# Mutating a minibinder against HI_1250

The target was the uncharacterized protein HI_1250 from *Haemophilus influenzae*.

Target sequence: MFNLKREHFRDDYLYRFYQYGDTHSKIPSNLYKVLARKLDMISASENINDLRSPPANHLELLEPKENKIYSIRVNKQYCLIFKYENNEVNNLYLDPHSYNL

Starting binder: SPVDARLDELAAEIRRILAVDDANADEDDTNKLPPDVVARLRVAFAEFVRLLPGASEAKKPELERVRYRVRFLLESQ

Predicted structure:
């Protein structure tokens, strides 16, 4: 199992949540279970295609595609955004502005 | 160590329950576990928490992640 390190995260609060379960004002409490699950999926991935399952992830390669920046859905208001290249995650962060109507 | 071995058994059971919950999640993750599954999780978790301080240092970081995953799951029930 691949474990994410602090260096893979953009923000310290998200790393602390991933590693220790530490809460933070930027993480709504109703997100805790699903966010932890999605972070574990990213941690366990061996290539980007692993993240196409489940379909609810709505894996998307963001424009411009050459930057290798992807998103997966957390809920209707939040997504996780990260660079995925050479089987490594970088600049992982929680985005509160994605996919909401 | 016998403590590590028992913690590994408990973590495996806990992860099977987590996997069932993950497989049943809808887009908004609103489904609940059956009450008998929640009860089994609470029993396994109580022993896991009791034993966790005796875990080897190399195992503690991963086992702490298991601990808070269960806490969040139970809080959502």
């Amino acid at each position: 199992m691949f474990n994410l390190k602090r260096e893979h995260f953009r923000d310290d609060y998200l790393y602390r949540f991933y590693q220790y379960g530490d809460t933070h004002s930027k993480i709504p409490s109703n997100l805790y279970k699903v966010l932890a699950r999605k972070l574990d999926m990213i941690s366990a991935s061996e290539n980007i295609n692993d993240l196409r399952s489940p379909p609810a992830n709505h894996l998307e390669l963001l424009e411009p595609k050459e930057n290798k920046i992807y998103s997966i859905r957390v809920n209707k208001q939040y997504c996780l955004i990260f660079k995925y290249e050479n089987n490594e995650v970088n600049n992982l962060y929680l985005d509160p502005h994605s996919y909401n109507l | 160590s016998p403590v590590d071995a028992r913690l590994d058994e408990l973590a495996a059971e806990i992860r099977r329950i987590l996997a069932v919950d993950d497989a049943n999640a809808d887009e908004d993750d609103t489904n609940k576990l059956p009450p008998d599954v929640v009860a089994r999780l609470r029993v396994a978790f109580a022993e896991f928490v009791r034993l966790l301080p005796g875990a080897s240092e190399a195992k503690k970081p991963e086992l702490e992640r298991v601990r808070y995953r269960v806490r969040f799951l139970l809080e959502s029930q």

All structures and changes in binding were predicted computationally, and none was confirmed by measurement.

## E64Y

Glu64, on the binder's third helix, made no lasting contact with the target. With E64Y applied, predicted binding was slightly enhanced, and this variant replaced the starting binder as the baseline. The new tyrosine rested against target Tyr20, so the gain probably came from covering part of that aromatic ring.

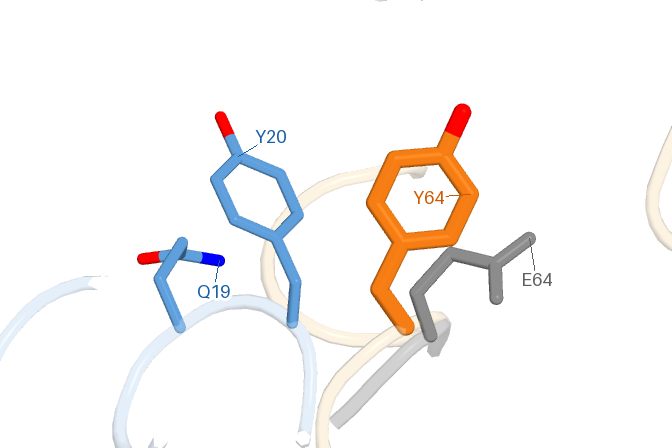
E64Y beside target Gln19 and Tyr20, with the old side chain gray, the new one orange and target residues blue. Each close-up shows one of several predicted models, with close polar atoms joined by dashes; the text goes by what most predictions agree on, which may be fewer bonds.

## R69A

Binder Arg69, on helix 3, lay against target Ala36 and Arg37 and formed a salt bridge with target Asp40. R69A compromised the modelled affinity and was dropped. Alanine only grazed Ala36, and the binder shifted, bringing its Arg15 to Asp40. That substitute pairing apparently could not repay the loss of a long, well-placed cation.

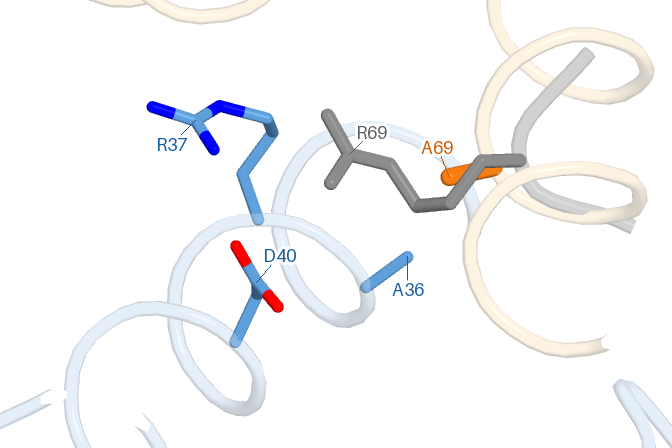
R69A with target Ala36, Arg37 and Asp40.

## R69W

The same arginine, the partner of target Asp40, was next replaced by tryptophan. Computed binding worsened, so Arg69 stayed. Tryptophan touched target Arg37 and hydrogen-bonded to Asp40, but the salt bridge was gone and the binder again moved. Together, the two replacements suggested that bulk could not stand in for arginine's charge and shape.

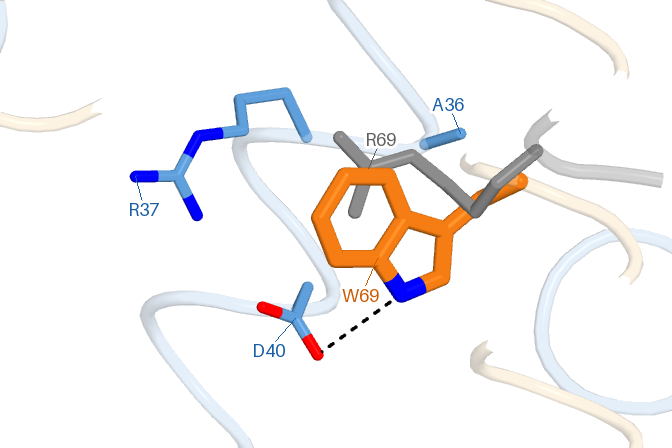
R69W with target Ala36, Arg37 and Asp40.

## D22T

Asp22, on the binder's first helix, leaned against target Arg37. For D22T, expected binding was on par with the baseline, and the mutation was not kept. Threonine preserved that contact, although a few others lapsed elsewhere, so a negative charge seemed dispensable here.

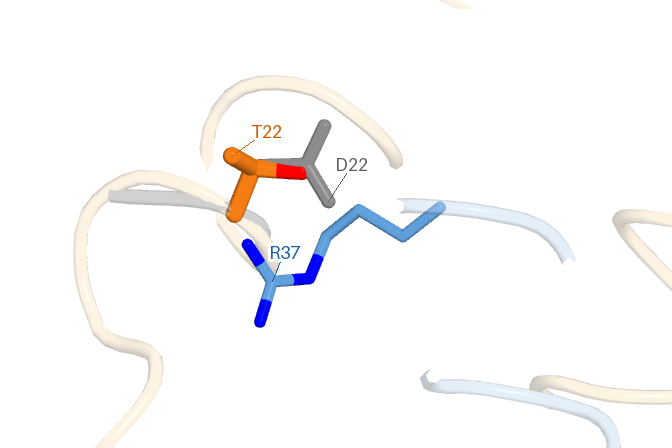
D22T beside target Arg37.

## R71S

Binder Arg71, on helix 3, only brushed target Gly21. After R71S, modelled binding moved downward, and the arginine was retained. Serine had no steady partner, and binder Tyr64 lost its hold on target Tyr20. The faint original contact did little to explain the result, which may have been indirect.

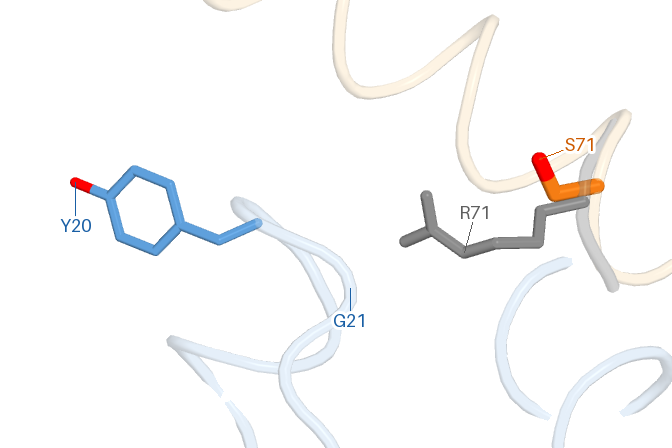
R71S near target Tyr20 and Gly21.

## P61Q

Binder Pro61, also on helix 3, hydrogen-bonded through its backbone to target Gln19. The predicted effect of P61Q was a slight weakening, so the baseline stood. Glutamine lost that bond and made no other stable contact. Proline's rigid ring may have helped position the backbone, though such a bond does not itself require proline.

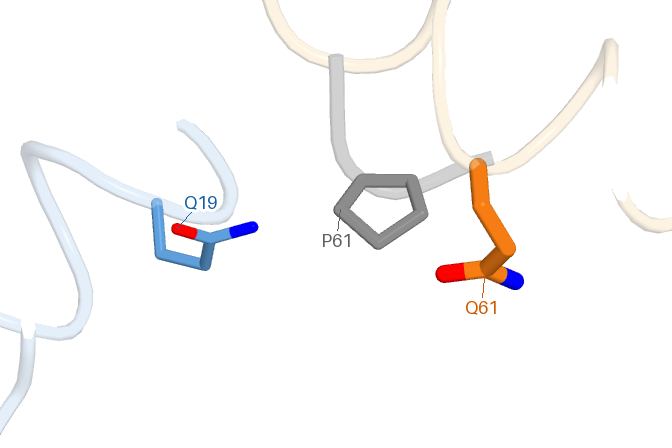
P61Q beside target Gln19.

## D28W/Y68S

Asp28, in a binder loop, scarcely reached target Lys76. Binder Tyr68, on helix 3, lay against target Tyr18, Tyr20, Gly21 and Ala36 and hydrogen-bonded to the target backbone at Phe17 and Tyr18. With D28W/Y68S applied, predicted binding was enhanced, and both mutations joined E64Y in the baseline.

Trp28 settled onto target Asn75 and Lys76, while Ser68 hydrogen-bonded to the backbone of target Tyr20 and Gly21. Nearby, binder Arg65 exchanged its salt bridge to target Asp40 for hydrogen bonds to target Tyr18 and Gln19. The broad indole ring plausibly added useful packing, but this variant could not separate the two mutations.

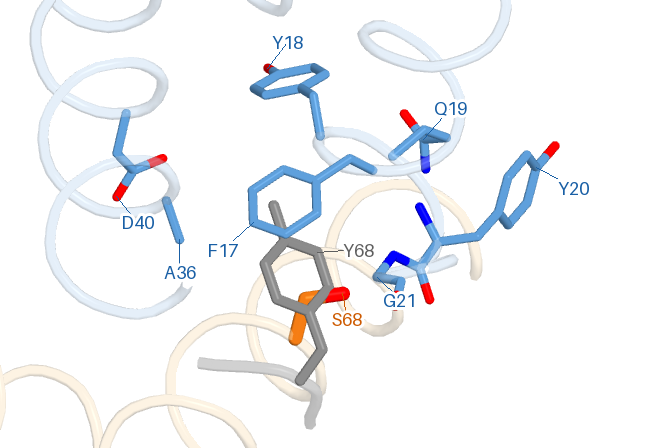
Y68S among target Phe17 through Gly21, Ala36 and Asp40.

## W28N

Binder Trp28, which covered target Asn75 and Lys76, became asparagine. The modelled affinity was severely compromised, and tryptophan stayed. Asparagine hydrogen-bonded to Lys76 but gave up the packing, and neighbouring loop contacts rearranged. A small neutral side chain apparently offered too little in exchange for the ring.

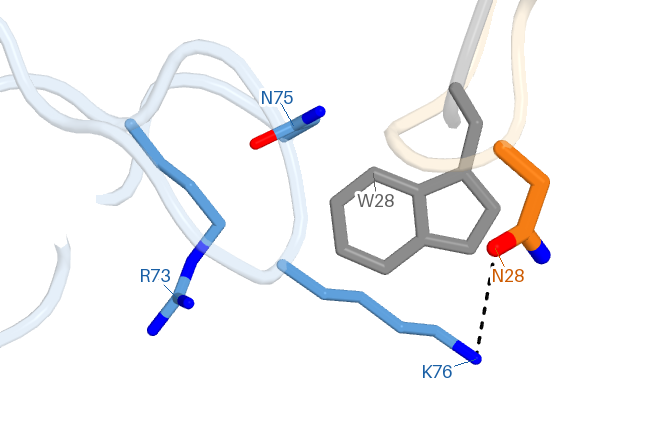
W28N with target Arg73, Asn75 and Lys76.

## R65S

Binder Arg65, on helix 3, both touched and hydrogen-bonded to target Tyr18 and Gln19. Computed binding held with R65S, which was not carried forward. Serine still touched Tyr18, and binder Ser68 picked up a bond to the Gln19 backbone. The arginine's hydrogen bonds therefore seemed either modest in value or replaceable.

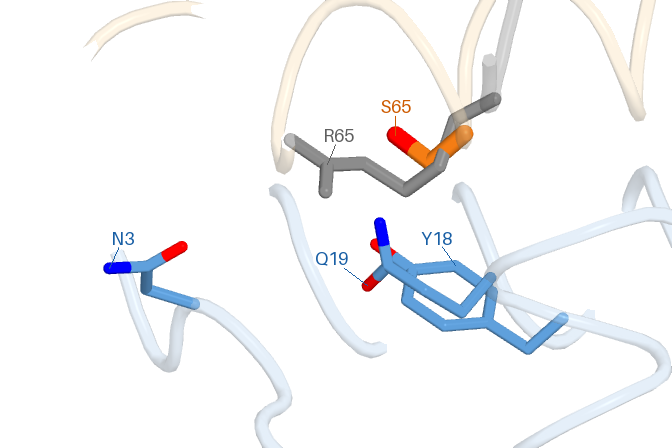
R65S with target Asn3, Tyr18 and Gln19.

## Y64L

Binder Tyr64 rested on target Tyr20. For Y64L, expected binding was weaker than the baseline's, so tyrosine remained. Leucine still reached Tyr20, but binder Trp28 came away from target Asn75 and Lys76. Since tyrosine had outdone both glutamate and leucine, a flat aromatic ring probably suited this spot, although the loop's rearrangement may also have contributed.

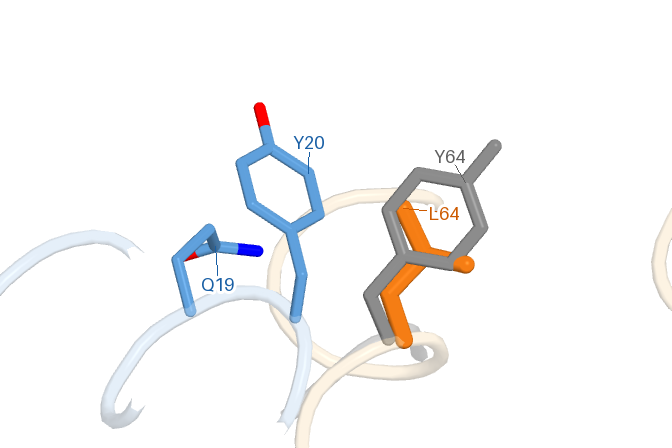
Y64L beside target Gln19 and Tyr20.

## R67W

Binder Arg67, on helix 3, made only glancing contact with target Tyr20. After R67W, modelled binding fell steeply, and the variant was discarded. Tryptophan found no stable partner, the binder changed position, and its Asp29 lost a salt bridge to target Lys33. The penalty may have reflected that wider movement, which the local contacts did not explain.

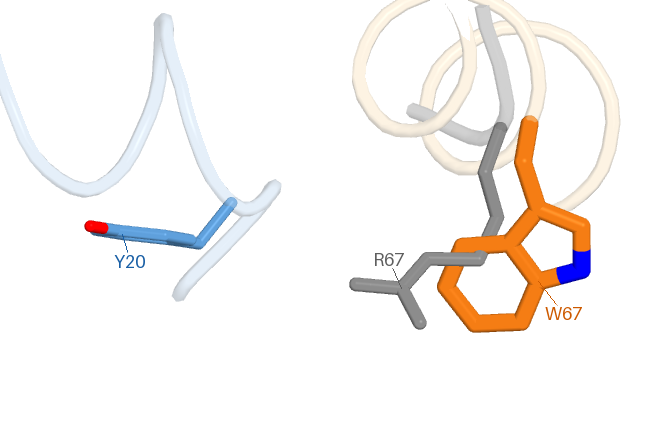
R67W near target Tyr20.

## D29W/N31W

In the binder loop, Asp29 lay against target Lys33, Val34 and Arg37, pairing with both positive charges, while binder Asn31 bonded through its backbone to Lys33. D29W/N31W left predicted binding comparable to the baseline and was not adopted.

Neither new tryptophan engaged the target steadily, and binder Trp28 lost its packing. However, binder Asp26 formed salt bridges with target Arg37 and Lys38. The loop apparently compensated by presenting another acid to this basic surface.

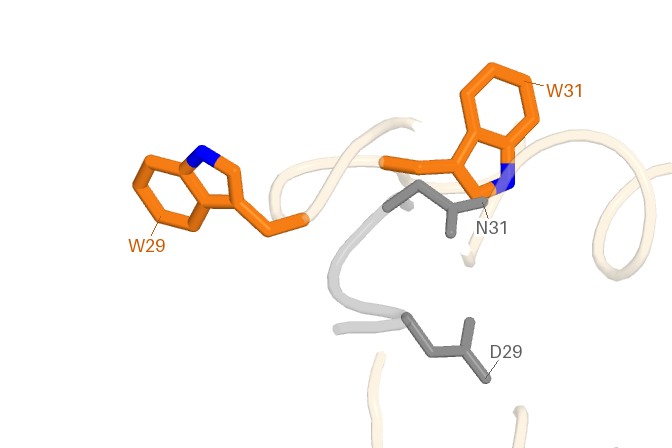
D29W/N31W, with the old binder laid onto the new pose and no target residue close enough to draw.

## S76K

Binder Ser76, near the end of helix 3, touched target Lys33. With S76K applied, computed binding was reduced, so serine was kept. The new lysine preserved that contact and bonded to the backbone of target Asn30, while some loop packing lapsed. Placing another positive charge beside Lys33 may have cost more than the hydrogen bond returned.

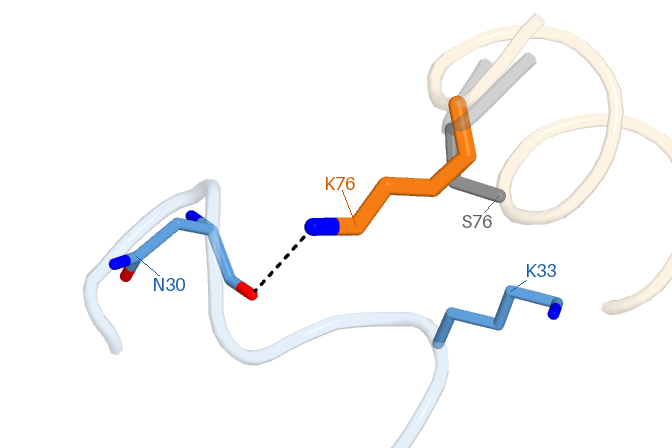
S76K with target Asn30 and Lys33.

## W28D/P61E

Binder Trp28 covered target Asn75 and Lys76, and binder Pro61 made its backbone bond to target Gln19. Introduced together, W28D/P61E conserved the modelled affinity, and the baseline was left unchanged.

Asp28 formed a salt bridge with target Arg73. Glu61 formed another with target Lys5 and kept the bond to Gln19. These charge pairs may have offset the missing ring, but their separate contributions were unknown.

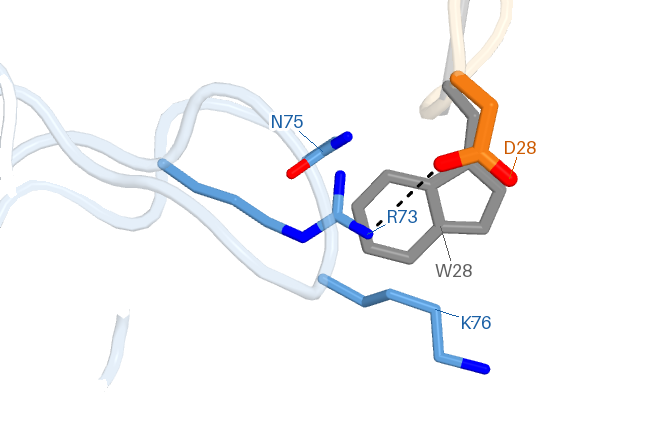
W28D with target Arg73, Asn75 and Lys76.

## S68R

Binder Ser68 hydrogen-bonded to the backbone of target Tyr20 and Gly21. Predicted binding improved slightly with S68R, which entered the baseline. Arginine stretched across target Tyr20, Gly21 and Ala36, bonded to the backbone of target Tyr18, and formed a salt bridge with target Asp40. It seemed to recover much of the original tyrosine's packing while adding a complementary charge.

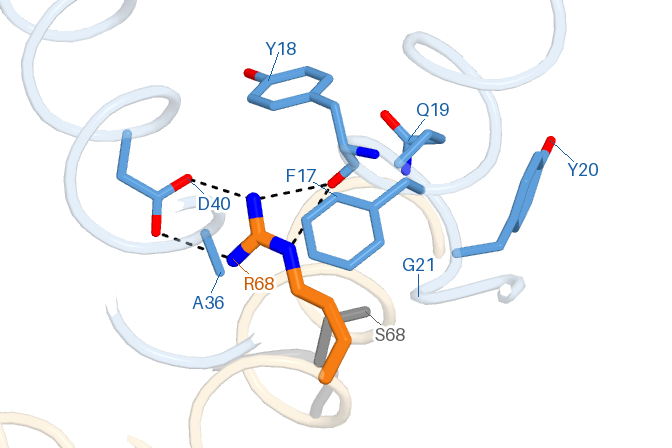
S68R among target Phe17 through Gly21, Ala36 and Asp40.

## The final design: D28W/E64Y/Y68R

The best design overall carried three changes from the start. Its predicted binding was far better than the starting binder's, and its interface was modelled with confidence.

Final binder: SPVDARLDELAAEIRRILAVDDANADEWDTNKLPPDVVARLRVAFAEFVRLLPGASEAKKPELYRVRRRVRFLLESQ

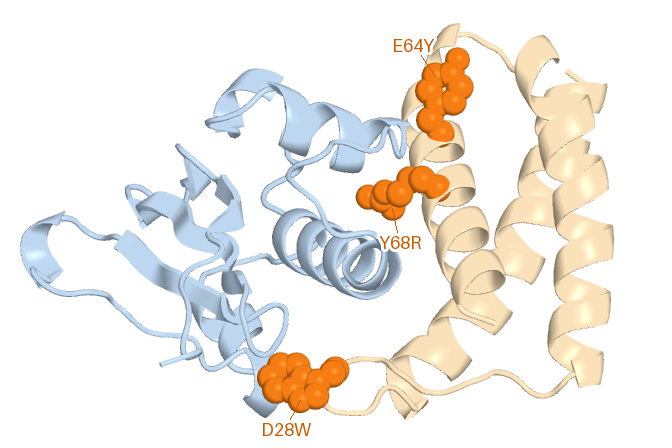
The final complex, with the target pale blue, the binder pale orange and the D28W/E64Y/Y68R side chains as orange spheres.

## What the predictions favored

Helix 3 carried much of the interface. There the predictions favored an aromatic ring at binder position 64 against target Tyr20, and arginines at 68 and 69 that could pack along the surface and reach target Asp40. Binder Phe72 lay on target Phe17, Gly21 and Tyr32, and binder Leu73 on target Lys33, though neither binder residue was varied. Position 65 tolerated serine.

In the binder loop, the predictions favored tryptophan at 28 against target Asn75 and Lys76, with aspartate comparable when accompanied by binder Glu61. Acidic residues such as binder Asp21 and Asp29 complemented the patch formed by target Lys33 and Arg37, although the exact placement of the acids seemed flexible.

The predictions argued against asparagine at binder position 28, leucine at 64, alanine or tryptophan at 69, lysine at 76 and, mildly, glutamine at 61. They also favored keeping binder Arg67 and Arg71, whose replacements were costly even though both had hardly touched the target when mutated.